# Substitutions in a minibinder against a streptococcal glutamine amidotransferase

The starting design was a 67-residue, three-helix minibinder set against a class I glutamine amidotransferase from Streptococcus.

Target sequence: MERKKTIESDDYNLVRDEFELALLKEALRQNKPIMAICRGVQLVNVAFGGTLNQEIDGHWQGLPFGTSHSIETVEGSVVAKLFGKESQVNSVHRQSIKDLAPNFRVTAIDPRDQTIEAIESIDEHRIIGLQWHPEFLVNEEDGNLELFEYLLNEL

Starting design: QRPGSPFTPEEDVAFERMEYRALRRIIRRLLRAKGRPADEETLANYLGISDAEFEEYLARLDAAIAQ

The predicted pose of the binder on its target:
């Protein structure tokens, strides 16, 4: 979990972490469904006891427009229902989930290096997490818009 | 200089704003397509924050970067 600190720039990362944790805690308190995106899925994993790989290669395409790699989904998951067995996604991250917190299961991976690309809760929480940025891909003819529709229908 | 992202802090802030605006636009679009209210209270409920709270958050980030 341990966030790496730099001496002079860490204050803004602390502000980011505190803010996102506050949002997560409030959503959990209200029993809301949660969709965690990119940095958010990493935060959620750590908040429930997981760990991160600190630097990975091959997952930084620059700006999140367009796709850069495939995912393979797990049969029976929400992601598999919306995206099928395989789909293309964007990638704008240099960290990834290492040890997954025990209340989640993996629902998609990047087959190139086995990076976890999606998770969902297996307990009473209603959490889905995505390592890519679906919000910049909703005009593609894939499952990204349907993800947001799914979230709206579950509220 | 060693964040989990190759962006500068200023670029991270710009990316967060772009991300927030995209999410807001998508939710508003979907609500309108279903004939449902897309007012500020409804959007804030789905996003977890109001527009004013998000702008306050960004101002805090800008202050932290400027120190």

The binder's first helix ran from target Tyr12 and Arg16, past Glu135 and Phe136, to a largely hydrophobic patch around Phe148 and Leu152. Its second helix met target Lys32 and Leu152, its third lay along the target helix bearing Tyr12, Val15 and Phe19, and its N-terminal loop rested on target Trp60.

None of these binders was made or assayed, so all structures and binding effects are predictions. Each round modified the best design so far, called the incumbent, and was compared with it.

## Round 1: leucine 23 to proline, arginine 29 to histidine

Changing leucine 23 to proline and arginine 29 to histidine sent computed binding sharply down, and both were dropped. Proline still met target Glu135 and Phe148, but histidine lost arginine's hydrogen bond to target Asn139. Proline lacks a backbone NH and may have disturbed the first helix, though this round did not separate the substitutions.

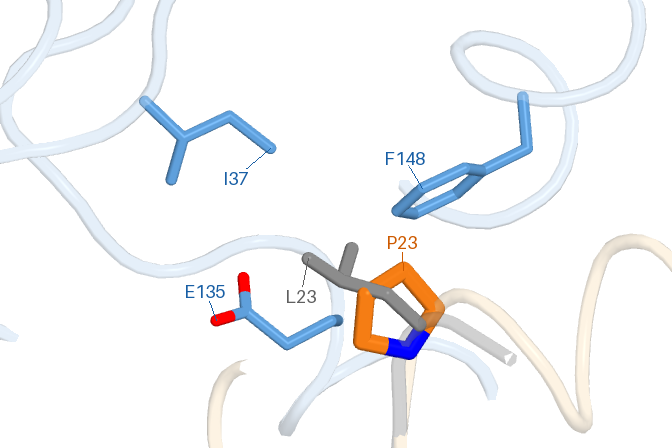
Leucine 23 to proline beside target Ile37, Glu135 and Phe148, with the old side chain gray, the new one orange and target residues blue. Here and below, any dashes link polar atoms that lie close in one sampled model; the text counts only contacts that most of the models share.

## Round 2: isoleucine 49 to glycine, alanine 64 to arginine

Isoleucine 49 to glycine with alanine 64 to arginine was predicted to be neutral, so the incumbent stayed. Glycine gave up the contact with target Phe19, which binder Phe54 picked up. Arginine kept alanine's contacts with target Asp11 and Tyr12 and added Val15, so gains and losses may have balanced.

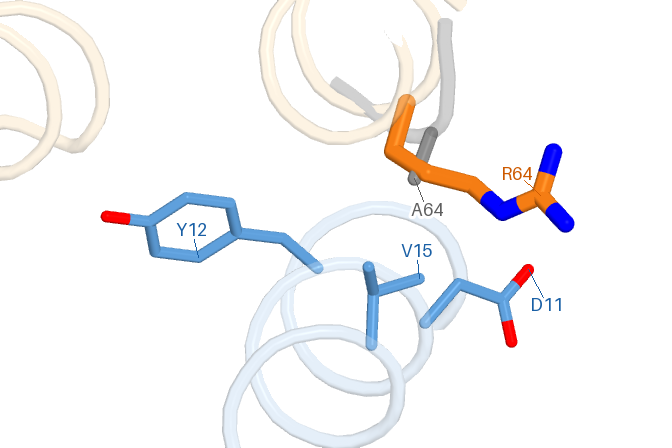
Alanine 64 to arginine, with target Asp11, Tyr12 and Val15.

## Round 3: proline 9 to leucine, tyrosine 46 to tryptophan

Proline 9 to leucine plus tyrosine 46 to tryptophan was disfavored by the calculation and discarded. Leucine lay against target Tyr12 as proline had, while tryptophan kept target Leu152 and also reached Leu151. These contacts did not explain the decline.

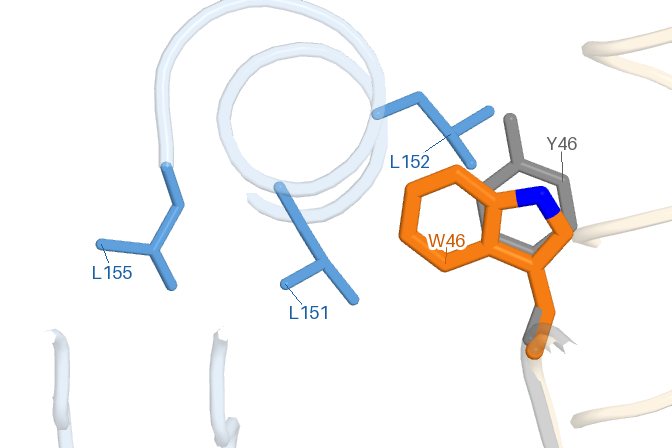
Tyrosine 46 to tryptophan, near target Leu151, Leu152 and Leu155.

## Round 4: arginine 36 to leucine, isoleucine 49 to valine

Arginine 36 to leucine and isoleucine 49 to valine together were predicted to boost binding, and both entered the incumbent. Arginine had only grazed target Leu152, and leucine made no lasting contact. Valine stayed against target Phe19, now joined by binder Phe54, and binder Lys34 gained a hydrogen bond to target Asn153. The two loop changes may have helped neighboring helices settle, but neither could be credited alone.

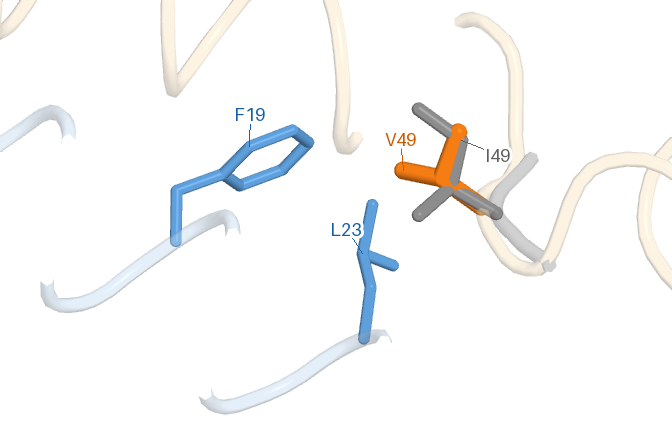
Isoleucine 49 to valine, with target Phe19 and Leu23.

## Round 5: arginine 29 to histidine

Arginine 29 to histidine, by itself, left computed binding about level and was not kept. Histidine lost both the hydrogen bond to target Asn139 and the packing against target Leu145. These therefore seemed dispensable, pointing to proline as the likelier problem in round 1.

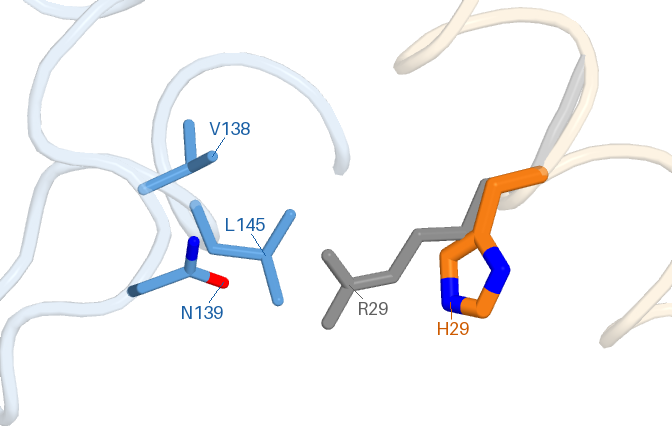
Arginine 29 to histidine, near target Val138, Asn139 and Leu145.

## Round 6: glutamine 1 to histidine, phenylalanine 15 to tyrosine

Glutamine 1 to histidine with phenylalanine 15 to tyrosine was predicted to be strongly deleterious and was rejected. Glutamine had touched target Thr51 and hydrogen-bonded to the backbone of Leu52, while phenylalanine had nestled among target Pro64, His133 and Phe136. The variant could not be placed reliably, leaving its contacts unknown. An added hydroxyl might fit poorly among those rings, but the terminal change could also have contributed.

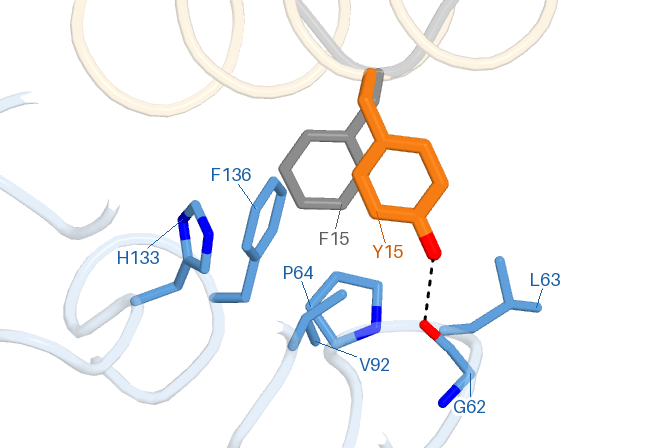
Phenylalanine 15 to tyrosine, with target residues including Pro64, His133 and Phe136.

## Round 7: aspartate 12 to glutamate

Aspartate 12 to glutamate was predicted to be neutral, and aspartate remained. Both acids formed a salt bridge with target Arg16, and both lay against target Tyr12 and hydrogen-bonded to it. The site apparently accommodated either length.

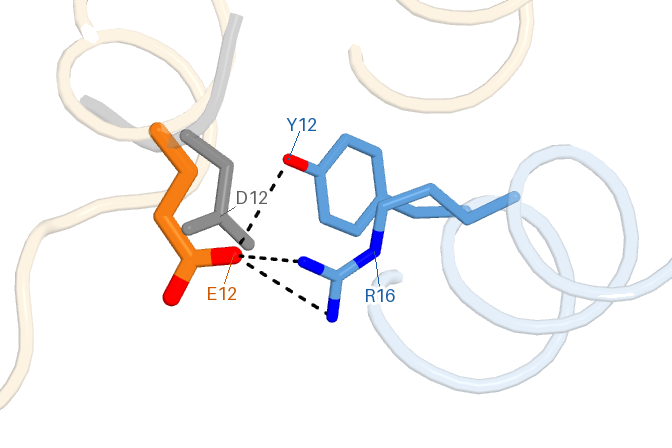
Aspartate 12 to glutamate, beside target Tyr12 and Arg16.

## Round 8: leucine 30 to glutamate, isoleucine 65 to valine

With leucine 30 changed to glutamate and isoleucine 65 to valine, computed binding went far down, and the incumbent stood. Leucine had sat among target Leu145, Phe148, Glu149 and Leu152. Glutamate lost Phe148 and brought its negative charge near Glu149, while binder Arg29 lost its contacts too. Valine still met target Tyr12, so an acid in the hydrophobic patch was the more plausible cause, though it was not tried alone.

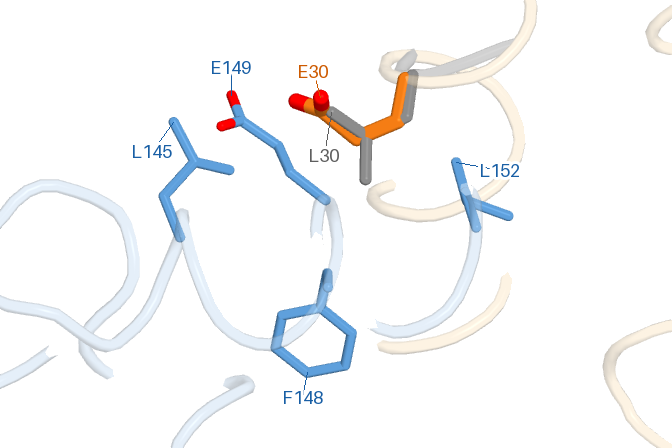
Leucine 30 to glutamate, among target Leu145, Phe148, Glu149 and Leu152.

## Round 9: leucine 23 to lysine

Leucine 23 to lysine was favored by the calculation and carried forward. Like leucine, lysine lay against target Glu135 and Phe148, although binder Arg29 lost its hydrogen bond to target Asn139. Lysine's hydrocarbon stem may have preserved the packing while its positive tip complemented Glu135, but no salt bridge was seen.

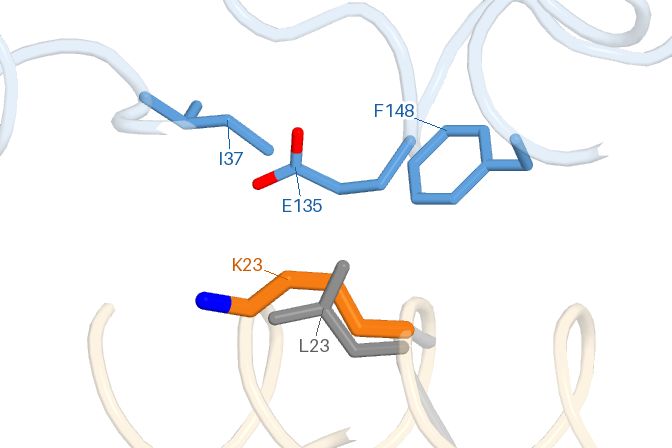
Leucine 23 to lysine, with target Ile37, Glu135 and Phe148.

## Round 10: lysine 34 to arginine

Lysine 34 to arginine made little difference to computed binding, so lysine stayed. Arginine preserved the hydrogen bond to target Asn153 and added contact with Leu152, while binder Asp12 lost its packing against target Tyr12. Either long, basic hydrogen-bond donor seemed to serve.

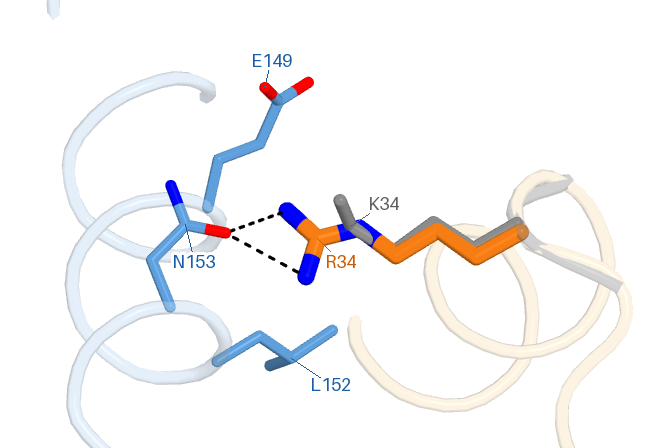
Lysine 34 to arginine, near target Glu149, Leu152 and Asn153.

## Round 11: arginine 2 to histidine, methionine 18 to leucine

Arginine 2 to histidine and methionine 18 to leucine were jointly predicted to be neutral and were set aside. Arginine had no stable partner, and histidine only brushed target Asn13, Gln54 and Gln95. Leucine kept methionine's contact with target Phe136 but lost Phe65, and binder Lys23 slipped off target Phe148. Covering Phe136 may have been enough at position 18.

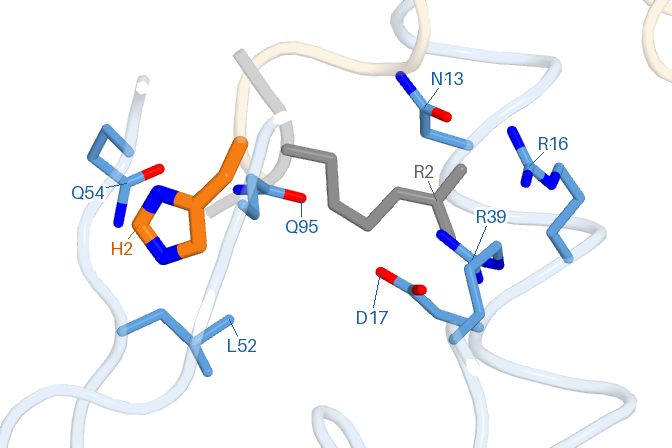
Arginine 2 to histidine, with target residues including Asn13, Gln54 and Gln95.

## Round 12: phenylalanine 7 to tyrosine

After phenylalanine 7 was changed to tyrosine, computed binding held roughly steady, and the incumbent was retained. The ring stayed on target Trp60, losing Val92 but gaining a hydrogen bond to the backbone of target Gly62. This looked like an even trade of packing for a polar contact.

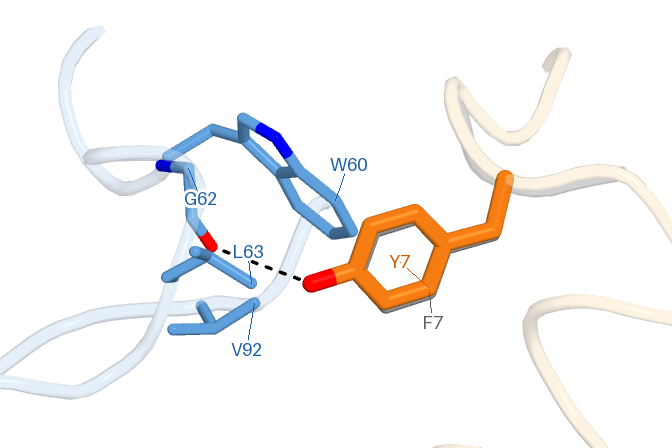
Phenylalanine 7 to tyrosine, near target Trp60, Gly62 and Val92.

## Round 13: lysine 23 to alanine, glycine 48 to alanine

Lysine 23 to alanine with glycine 48 to alanine was predicted to diminish binding, and neither was kept. Alanine 23 scarcely reached lysine's partners, target Glu135 and Phe148, and binder Phe15 lost target Phe136. Position 48 only skimmed target Leu23 in either form. Lost reach at 23 was a reasonable explanation, although replacing a flexible loop glycine might also have carried a cost.

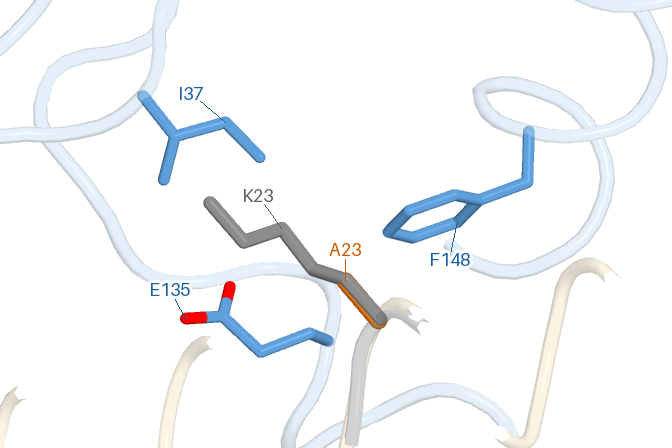
Lysine 23 to alanine, with target Ile37, Glu135 and Phe148.

## Round 14: phenylalanine 7 to arginine, alanine 64 to serine

Phenylalanine 7 to arginine plus alanine 64 to serine came out neutral in the calculation and was not adopted. Arginine held target Trp60 but lost Val92, and serine held target Asp11 but lost Tyr12. Both positions appeared to tolerate polar side chains.

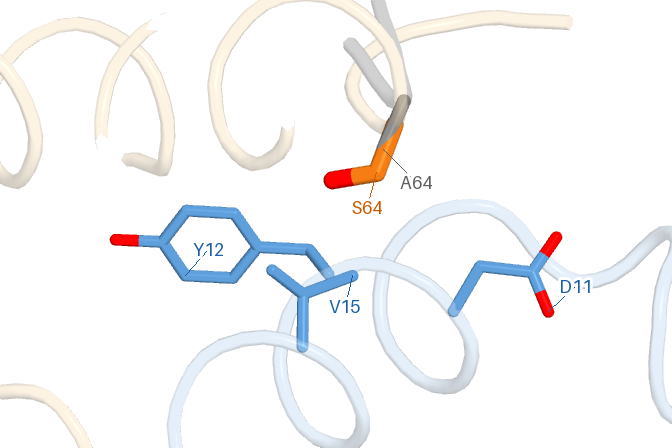
Alanine 64 to serine, beside target Asp11, Tyr12 and Val15.

## Round 15: isoleucine 26 to valine, phenylalanine 54 to valine

Changing isoleucine 26 and phenylalanine 54 to valine hardly moved computed binding, leaving the incumbent in place. Valine 26 kept target Val138 and Phe148 but lost Glu135, and valine 54 gave up a faint contact with target Phe19. Among other shifts, binder Pro6 and Arg29 gained hydrogen bonds while binder Glu19 lost its hold on target His133 and Phe136, and these may have offset each other.

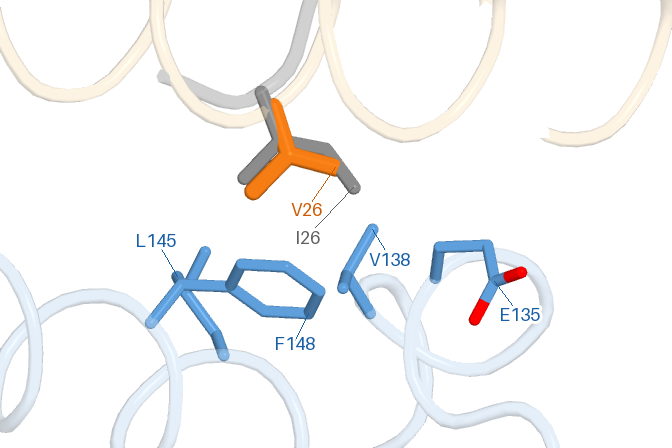
Isoleucine 26 to valine, with target Glu135, Val138, Leu145 and Phe148.

## Round 16: glycine 4 to arginine, glutamate 16 to isoleucine

Glycine 4 to arginine with glutamate 16 to isoleucine was predicted to be beneficial, giving a new incumbent. Where glycine had no lasting contact, arginine hydrogen-bonded to the backbone of target Gln54 and, through its own backbone, to target Gln95. Binder Arg2 and Pro3 gained backbone hydrogen bonds to target Gln95 and Arg39, respectively. Isoleucine traded a salt bridge with target Arg16 for packing against it and removed a negative charge near target Glu20. Loop anchoring, relief of repulsion or both could have been responsible.

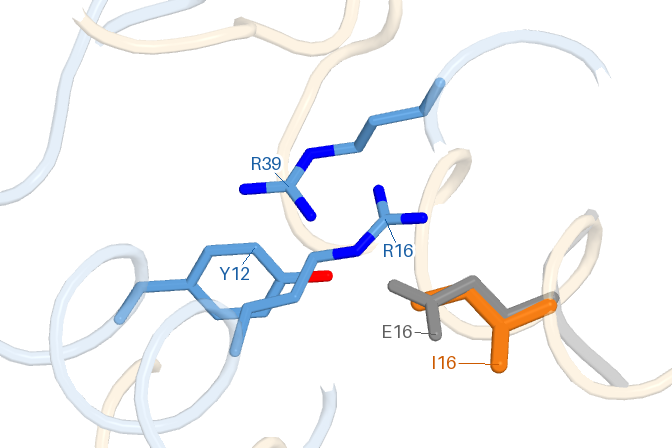
Glutamate 16 to isoleucine, near target Tyr12, Arg16 and Arg39.

## Round 17: glutamate 19 to threonine

Glutamate 19 to threonine was predicted to be neutral, and glutamate stayed. Threonine kept target Phe136, lost His133 and removed a like charge near target Glu135. Reduced repulsion may have compensated for reduced packing.

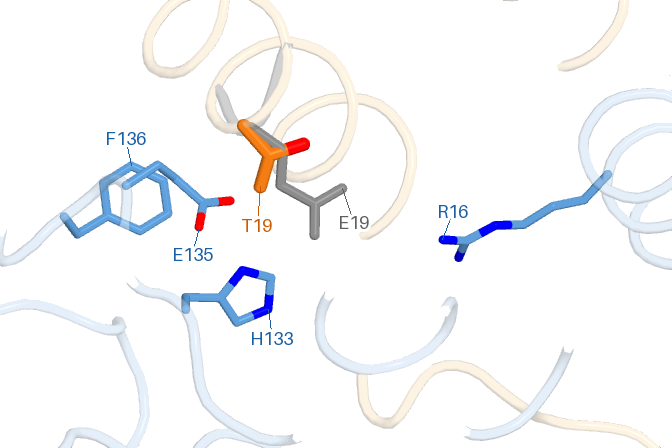
Glutamate 19 to threonine, with target Arg16, His133, Glu135 and Phe136.

## Round 18: arginine 4 to histidine, isoleucine 26 to tyrosine

Arginine 4 to histidine with isoleucine 26 to tyrosine was heavily disfavored by the calculation and dropped. Histidine kept target Gln95 but lost the hydrogen bond to Gln54. Tyrosine kept target Glu135 and Val138 but lost Phe148, and binder Lys34 let go of target Asn153. The bulky ring may have shifted the helix, though its effect could not be separated from the change at position 4.

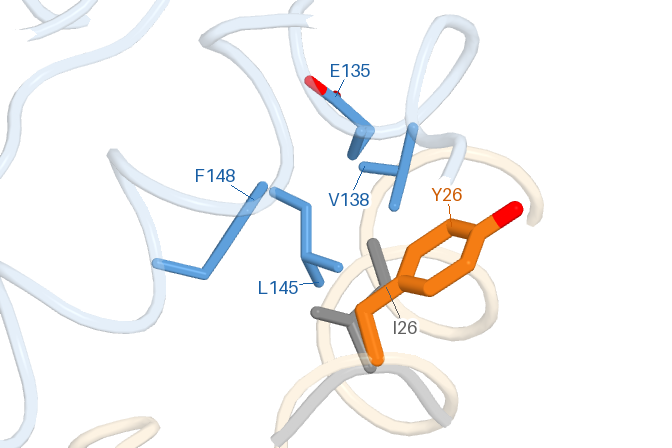
Isoleucine 26 to tyrosine, among target Glu135, Val138, Leu145 and Phe148.

## The final design

The best design came from round 16, with computed binding far above that of the start. It carried glycine 4 to arginine, glutamate 16 to isoleucine, leucine 23 to lysine, arginine 36 to leucine and isoleucine 49 to valine.

Final design: QRPRSPFTPEEDVAFIRMEYRAKRRIIRRLLRAKGLPADEETLANYLGVSDAEFEEYLARLDAAIAQ

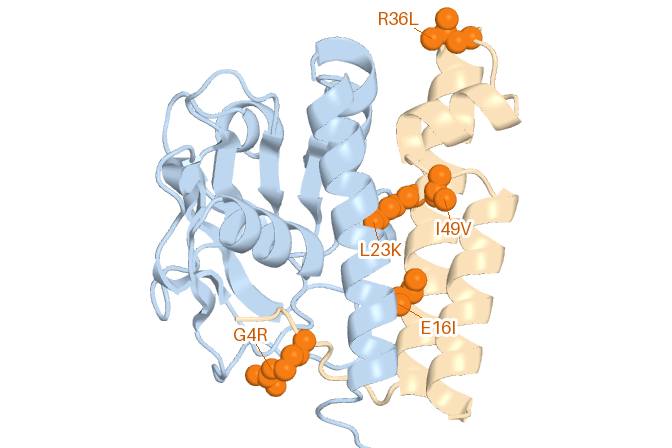
The final complex, with the target pale blue, the binder pale orange and side chains that differ from the start as orange spheres.

## What this target wants from a binder

Along the first helix, the predictions favored aliphatic side chains at binder positions 26 and 30, facing the patch around target Phe148, and lysine at 23 beside target Glu135. That lysine was the only gain traced to a single substitution. The favored design also retained phenylalanine at 15 against target Pro64 and Phe136, and an acid at 12 paired with target Arg16.

Arginine at 4, linking the loop to target Gln54 and Gln95, was favored together with uncharged isoleucine at 16. Valine at 49, against target Phe19, was favored together with leucine at 36. Binder Tyr57 and Leu61 covered target Val15 and Arg16 but were never varied, while positions 7, 19, 29, 34 and 64 tolerated change.

The predictions argued against proline or alanine at 23, an acid at 30, tyrosine at 15 or 26, and leucine at 9 combined with tryptophan at 46. Each of these warnings came from a paired substitution, so blame on any single residue remained an inference.